Target, large ribosomal subunit protein uL24 from Buchnera aphidicola subsp. Schizaphis graminum: MALKLRRNDEIIILTGKDKGKKGIIKNILSSNKAIVNGLNLVKKHQKPLPSQNKNGGILEKEAPIQISNIAIFNPELKKADRIGFRFEEGKKVRFFKSNKKTIK

Starting design, an 84-residue minibinder: MEELLEELKENVSTMLEHGPNDTVFNFDDGENDYYFEAKRDPKDPNTIEVVKVSADNGKKVSAKEYKVLKDKLSEFIKEFLKQQ

The two are predicted to dock like this:
């Protein structure tokens, strides 16, 4: 299966509290979600762990984001873009739809 | 193969850091654009295995090739996790 969005892609958030923010994808999940570094943070209360000498507290952790709510960032056009597939030299590659540039 | 192992290591490391129990990724070795899926057992966080391998450029991954890749990558993950 050829993934449109991949790890290390720069993306921009389309909806929600982080709308308009850019980030780097850290993981793609099989559920059509992605983990984006530093975005979609949720607070979790970590219970004290006496056996690990941990005091607990409130932590922030990246929650998965639906891929439909993020877009690839086109660095030449400095805007959200869409991804197409085409063949170059017998090899399937991704390209930015707005300017037809190949995504590496 | 070294580049694939580095990509796998990075995907596993981000699973450990961010907490998902699965990840999917592509890897292009110059001949094939592979698709991989790795899963962590939620009851045993020290068990992460490659569960799916396929190629997207029209070349099929044979059952033998699939088994060799899955076994090699899963063993690499096992060794990597021992060092954590």
């Amino acid at each position: 299966m050829a993934l449109k969005l991949r790890r290390n892609d720069e993306i921009i958030i389309l909806t929600g509290k982080d709308k308009g923010k850019k980030g780097i994808i850290k993981n793609i999940l099989s559920s059509n979600k992605a983990i984006v570094n530093g975005l979609n943070l949720v607070k979790k209360h970590q219970k004290p762990l006496p056996s690990q000498n941990k005091n607990g507290g409130i932590l922030e952790k990246e929650a998965p984001i639906q891929i439909s709510n993020i877009a690839i960032f086109n660095p030449e056009l400095k805007k959200a873009d869409r991804i197409g597939f085409r063949f170059e030299e017998g090899k399937k590659v991704r390209f930015f739809k707005s300017n037809k540039k190949t995504i590496k | 193969m070294e580049e694939l192992l580095e990509e796998l290591k990075e995907n596993v490391s981000t699973m450990l850091e961010h907490g998902p129990n699965d990840t999917v990724f592509n890897f292009d070795d110059g001949e094939n654009d592979y698709y991989f899926e790795a899963k962590r057992d939620p009851k045993d966080p020290n068990t992460i295995e490659v569960v799916k391998v396929s190629a997207d450029n029209g070349k099929k991954v044979s059952a033998k090739e699939y088994k060799v890749l899955k076994d090699k990558l899963s063993e690499f993950i096992k060794e990597f996790l021992k060092q954590q």

The site centres on the target strand from Lys26 to Leu29 and the adjoining Ser30, which the binder meets with its first helix and first strand. It extends to the target's N-terminal Met1, Ala2 and Leu3, its basic Arg6, Arg7 and Lys91, and a patch around Ile35 and Glu62. All structures and binding outcomes here are computed predictions rather than measurements. Each round makes its substitutions in the binder, working from the best design so far.

What happens when E10F puts an aromatic ring in place of binder Glu10, a first-helix residue salt-bridged to target Arg7? The variant is predicted to bind far worse, and it finds no reliable position on the target. Losing the charge pair may be more than the starting interface can bear.

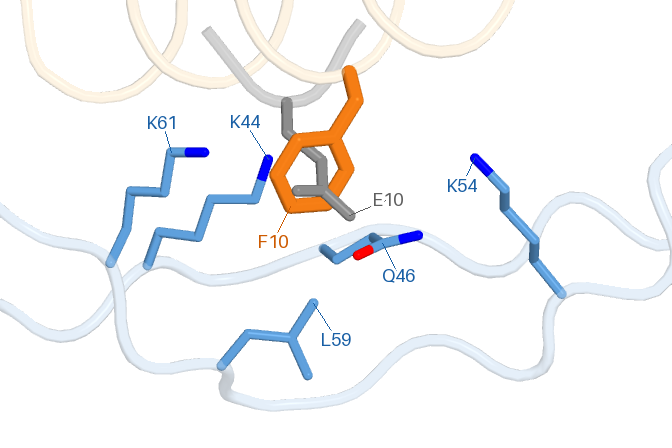
E10F, with the old binder overlaid on the new pose, shows the old side chain in gray, the new in orange, and target Lys44, Gln46, Lys54, Leu59 and Lys61 in blue. Dashes in these pictures mark polar contacts in a single prediction; some don't hold up in repeat predictions, and the text doesn't count them.

How do M15S, V24N and Y35I fare together? Binder Met15 has no steady contact, Val24 pairs its backbone with target Ile28 while resting against target Leu3 and Ser30, and binder Tyr35 lies against target Met1 and Leu3. The result is far inferior by the score, with no trustworthy pose. A polar asparagine may suit Val24's largely nonpolar surroundings poorly, though its effect is not isolated.

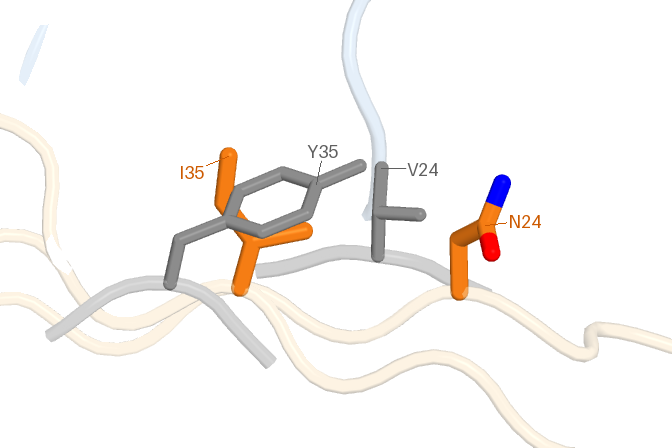
V24N and Y35I, with the old binder overlaid on the new pose and no target residue near enough to draw.

And Y35D alone, replacing the second-strand ring that covers target Met1 and Leu3? Predicted binding is far worse, and the binder's placement becomes uncertain. A short, charged aspartate is probably a poor partner for those two hydrophobic side chains.

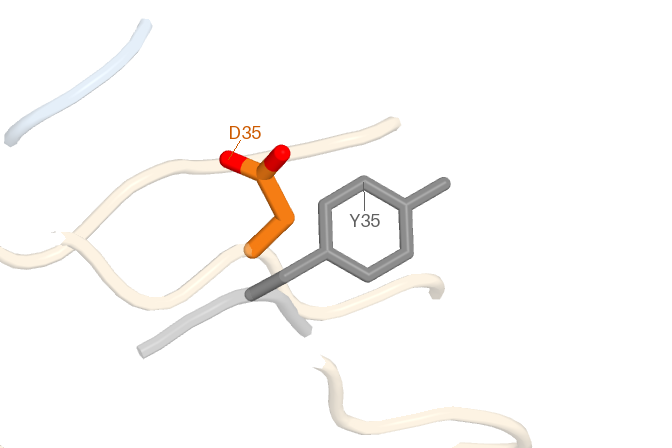
Y35D, with the old binder overlaid on the new pose and no target residue in range.

What follows from E7Y, E10W and E37S? Binder Glu7 and Glu10 both form salt bridges with target Arg7, while binder Glu37 only grazes target Ser30. By the score this design is far inferior, and no dependable complex emerges. Removing both acidic partners of the arginine is a plausible cause.

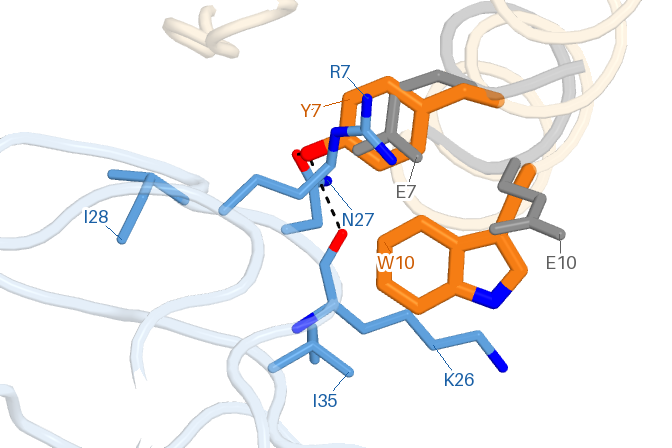
E7Y and E10W, with the old binder overlaid on the new pose, near target Arg7, Lys26, Asn27, Ile28 and Ile35.

What if E10F comes with P20V and T23V? Binder Glu10 pairs with target Arg7, the loop residue Pro20 rests on target Leu29, and binder Thr23 hydrogen-bonds to target Asn27 and the Ile28 backbone. This combination is predicted to bind better, and all three substitutions are carried forward.

Phe10 now lies against target Arg7 and Lys26, Val20 keeps the contact with target Leu29, and Val23 only brushes the target strand. Binder Glu17 and His18 gain backbone hydrogen bonds with target Lys61 and Glu62, respectively, and binder Asp22 settles against target Ser30. Since E10F alone does badly, one or both valines probably make the difference, perhaps by letting the binder sit differently.

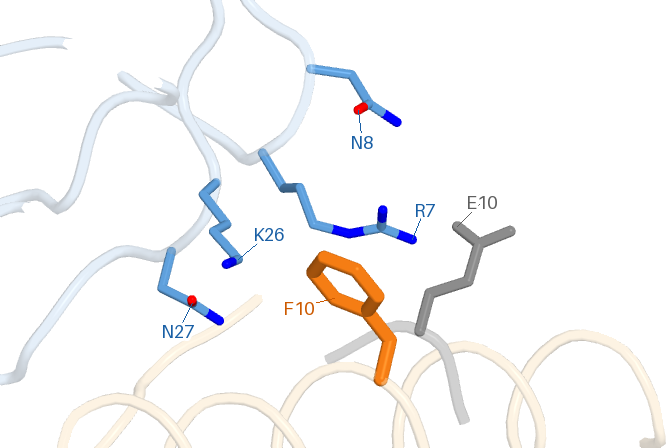
E10F beside target Arg7, Asn8, Lys26 and Asn27.

Where do H18V, F25A and Y35T lead? Binder His18 hydrogen-bonds to target Lys26 and the Glu62 backbone and touches target Ile35 and Lys61. Binder Phe25 skims target Leu3, and binder Tyr35 covers target Met1 and Leu3. The design is predicted to bind far worse and lacks a convincing pose. Trading three rings for small side chains may strip packing from two parts of the site.

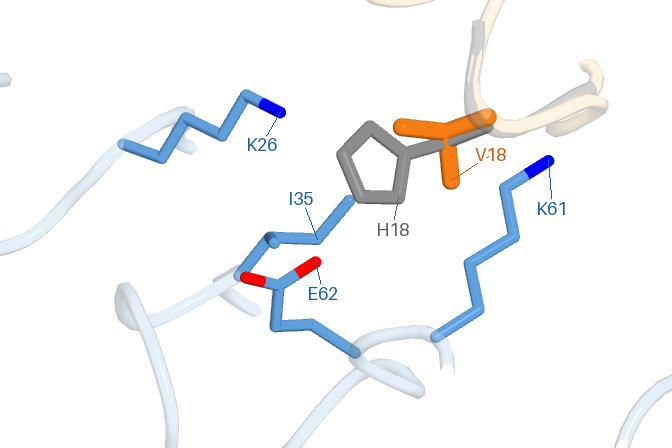
H18V beside target Lys26, Ile35, Lys61 and Glu62.

What does E49L do, on the binder's third strand, where Glu49 has no steady target contact? It is superior by the score and is kept. Leu49 makes no steady contact either, and binder Glu17 loses its hydrogen bond to target Lys61, so the contacts do not explain the gain.

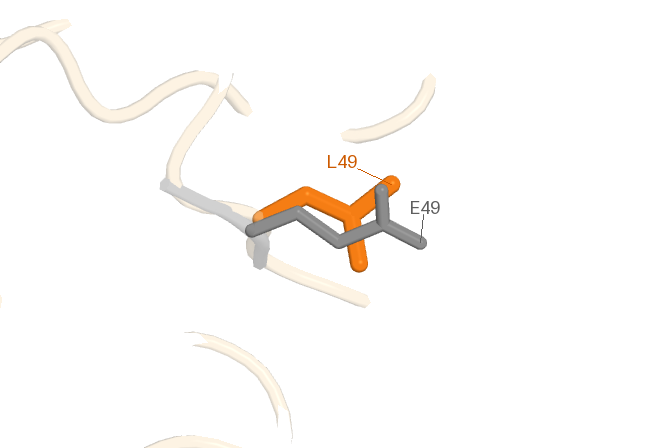
E49L, with no target residue near enough to draw.

How does the design respond to E7W, V23Y and D28Q? Binder Glu7 and Asp28 form salt bridges with target Arg7 and Lys91, respectively, and binder Val23 lightly touches target Asn27 to Leu29. Predicted binding is far worse, with no reliable pose. The lost charge pairs could be responsible, as could a bulky tyrosine beside the target strand.

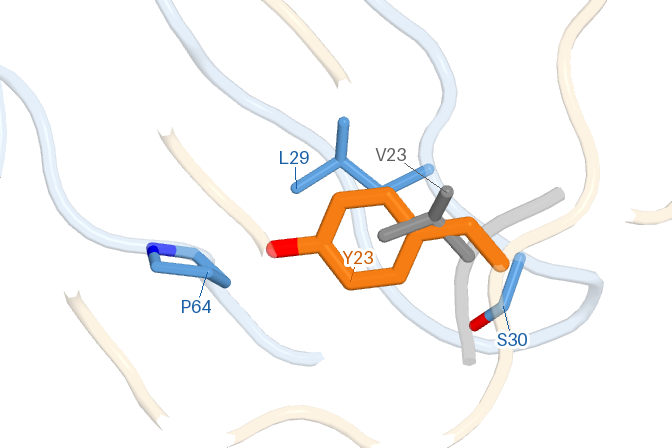
V23Y, with the old binder overlaid on the new pose, near target Leu29, Ser30 and Pro64.

What about V23I, K52I and G58E? Binder Val23 brushes the target strand, while binder Lys52 and Gly58 have no lasting contact. The variant is far inferior by the score and cannot be placed with confidence. The contacts offer little explanation, though crowding at position 23 or the loss of a flexible loop glycine is possible.

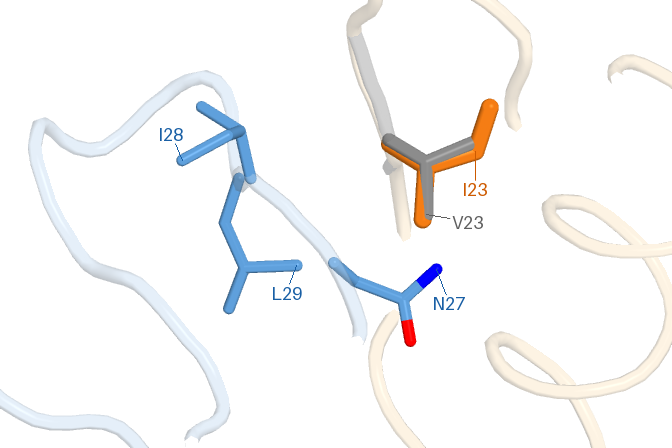
V23I beside target Asn27, Ile28 and Leu29.

What comes of D33Q, which neutralizes a second-strand aspartate salt-bridged to target Arg6? The design is predicted to bind better and becomes the best design so far. Gln33 hydrogen-bonds to the backbone of target Lys92, while binder Asp56 loses a salt bridge to that lysine. The longer amide, able to both donate and accept hydrogen bonds, may fit this edge of the site better.

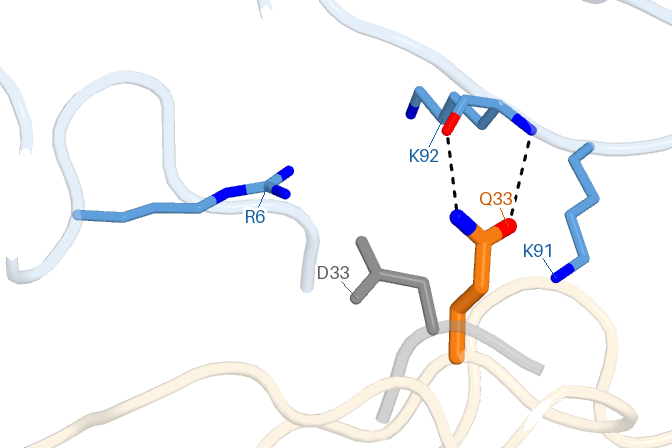
D33Q beside target Arg6, Lys91 and Lys92.

How does the first helix take T14H, E17Y and H18F? All three original residues contact target Lys26, with binder Glu17 doing so through a salt bridge. Binder Thr14 also hydrogen-bonds to target Asn27, and binder His18 to the backbone of target Glu62. The outcome is far inferior by the score, without a credible pose. Bulky rings may disrupt this polar network, but no single substitution can be blamed.

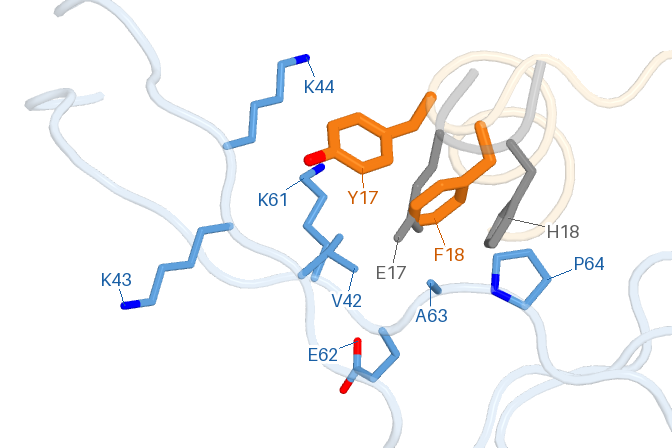
H18F and E17Y, with the old binder overlaid on the new pose, near target Val42 to Lys44 and Lys61 to Pro64.

What is the effect of G58T, at a loop glycine with no steady target contact? Predicted binding is about the same, and the substitution is not kept. Thr58 has no steady contact either, though binder Asn26 stops packing against target Arg6. Glycine thus seems dispensable here.

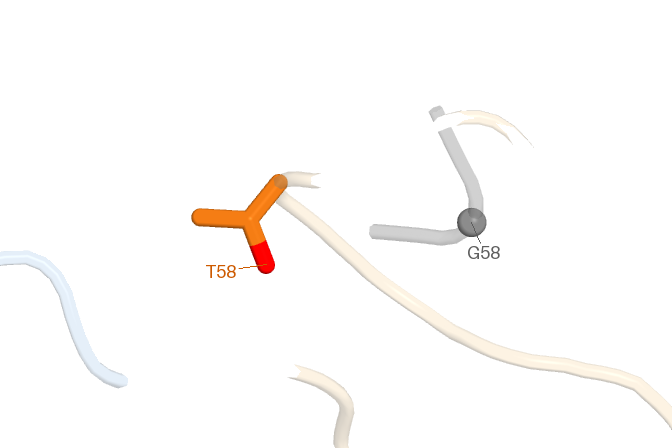
G58T, with the old binder overlaid on the new pose and no target residue in range.

How do V23I, N26Q and K70E turn out? Binder Asn26 hydrogen-bonds to target Arg6 and to the backbone of target Met1 and Leu3. Binder Val23 grazes the target strand, and Lys70, on the binder's second helix, has no steady contact. The design is predicted to bind far worse, and its pose is uncertain. A longer amide could misalign the hydrogen bonds at position 26, but V23I, now present in two poor variants, is also suspect.

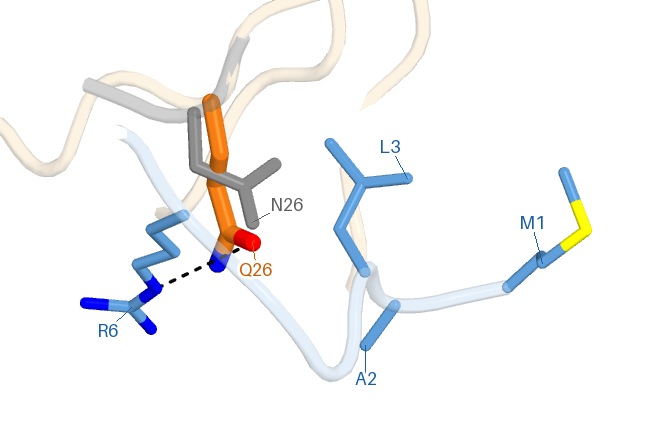
N26Q beside target Met1, Ala2, Leu3 and Arg6.

What does N26E do by itself, replacing the amide that links the target's N-terminal backbone and Arg6? By the score it is far inferior. Glu26 forms a salt bridge with target Arg6 and keeps the bond to Leu3, but loses the one to Met1. Binder Gln33 also releases target Lys92, whose backbone bonds to binder Asn57 instead. The new charge pair apparently cannot compensate for a longer side chain with no hydrogen-bond donor.

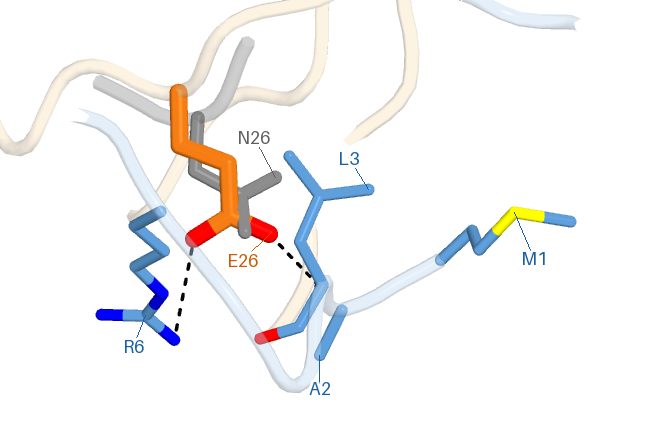
N26E beside target Met1, Ala2, Leu3 and Arg6.

And N26D, which puts an acid of matching size in place of that same asparagine? It is predicted to bind worse, though the drop is smaller. Asp26 pairs with target Arg6 but loses the backbone bonds to both target Met1 and Leu3. Together, the variants suggest that this position needs a short, neutral amide.

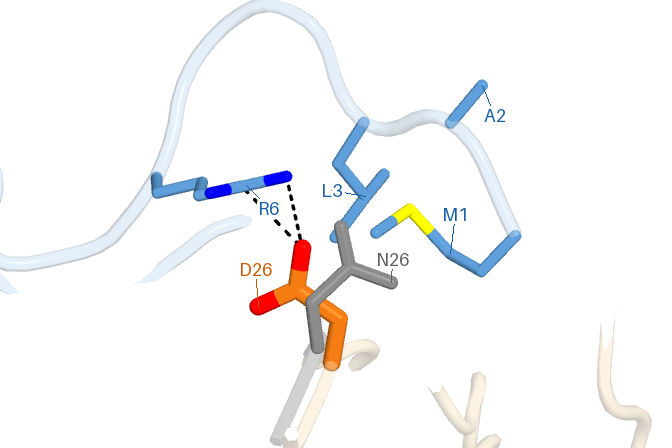
N26D beside target Met1, Ala2, Leu3 and Arg6.

What happens when Y35F removes the hydroxyl from the ring lying against target Met1 and Leu3? The two designs are about level by the score, so Tyr35 stays. Phe35 covers the same residues, which suggests that the ring matters more than the hydroxyl. Elsewhere, the binder gains a hydrogen bond to target Ser30 and loses its bonds to target Lys91 and Lys92 at little apparent cost.

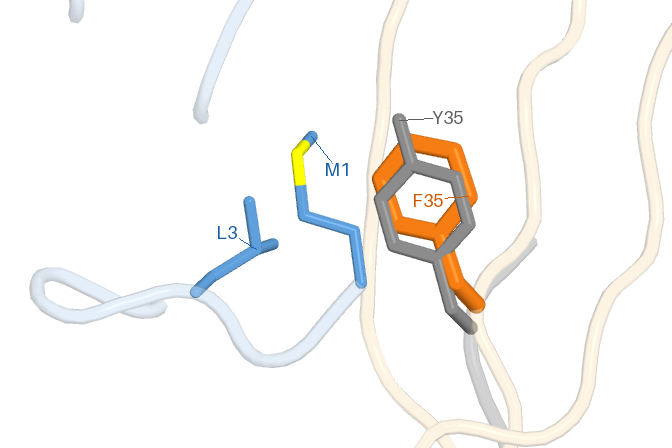
Y35F beside target Met1 and Leu3.

What if F10E restores the original glutamate, where binder Phe10 now rests against target Arg7 and Lys26? Predicted binding is essentially unchanged, and Phe10 is retained. Glu10 regains its salt bridge to target Arg7 as binder Glu7 loses its own, and several hydrogen bonds along the helix shift. Either residue seems to serve in this setting, a further sign that the earlier gain depends on one or both valines.

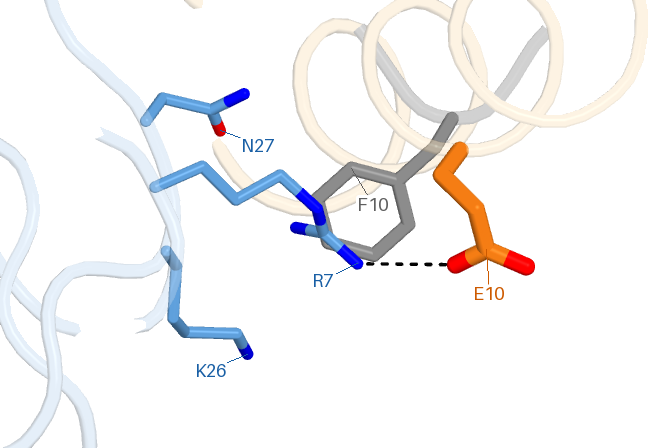
F10E beside target Arg7, Lys26 and Asn27.

How do H18Y, Q33D and Y35F compare with the best design so far? Binder His18 bonds to target Lys26 and the Glu62 backbone, binder Gln33 bonds to the backbone of target Lys92, and binder Tyr35 covers target Met1 and Leu3. The combination is inferior by the score. Tyr18 still hydrogen-bonds to target Lys26 and Glu62, and Phe35 keeps its packing. Asp33 pairs with target Arg6 again, while binder Asn26 loses its bonds to target Arg6 and Met1. Undoing the favorable D33Q probably contributes, and the part played by Tyr18 is unresolved.

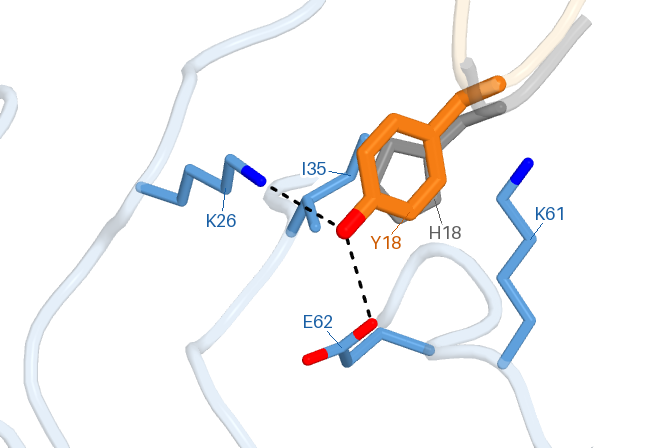
H18Y beside target Lys26, Ile35, Lys61 and Glu62.

What results from H18M, replacing the histidine that touches target Ile35 and hydrogen-bonds to target Lys26 and Glu62? The variant is predicted to bind worse. Met18 lies against target Lys26 and Ile35 but makes neither hydrogen bond, and the binder also loses bonds to target Asn27 and Ser30. Nonpolar packing alone seems insufficient here.

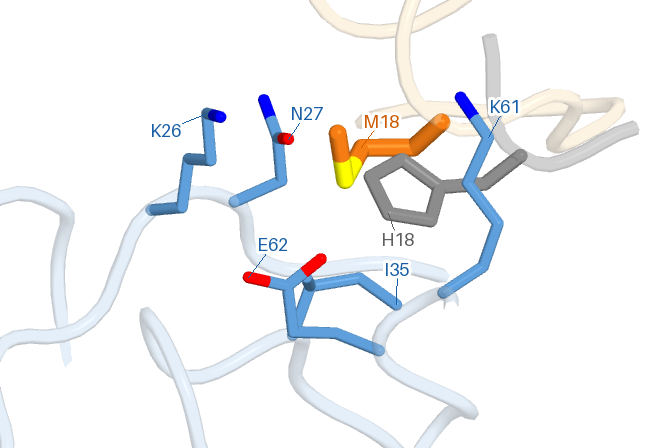
H18M beside target Lys26, Asn27, Ile35, Lys61 and Glu62.

The best design overall carries E10F, P20V, T23V, D33Q and E49L: MEELLEELKFNVSTMLEHGVNDVVFNFDDGENQYYFEAKRDPKDPNTILVVKVSADNGKKVSAKEYKVLKDKLSEFIKEFLKQQ

It is predicted to bind far better than the starting design, with moderate confidence in the modelled interface.

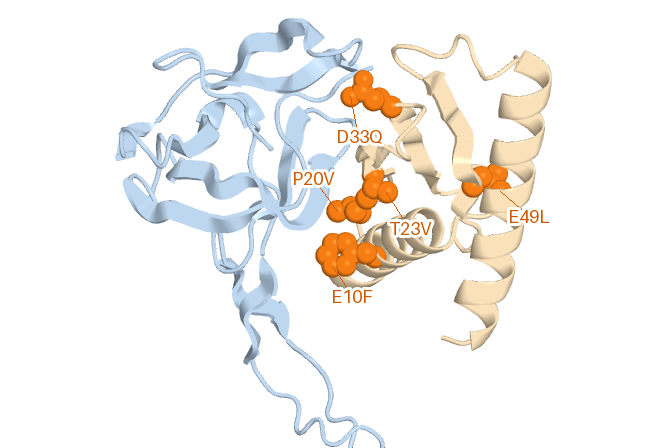
The whole final complex, with the target in pale blue, the binder in pale orange and the side chains that differ from the start as orange spheres.

For this target, the predictions favor a binder strand that pairs with target Ile28 through Val24, with binder Asp22 holding target Ser30. The clearest side-chain preferences on the binder are a short, neutral amide at position 26 for the target's N-terminal backbone and Arg6, an aromatic ring at 35 over target Met1 and Leu3, and a histidine at 18 that both packs and hydrogen-bonds among target Lys26, Ile35 and Glu62. They also favor glutamine at 33, leucine at 49 away from the interface, and valines at 20 and 23, which are tested only together. With those in place, position 10 accepts phenylalanine or glutamate, and every favored design keeps an acidic partner for target Arg7.

The predictions argue against acids at binder positions 26 and 35, methionine at 18 and, less certainly, side chains larger than valine at 23 or several new rings at once on the first helix. Although the site is rich in basic residues, a salt bridge does not guarantee a predicted gain: at both 26 and 33, a neutral amide is favored over an acid paired with target Arg6.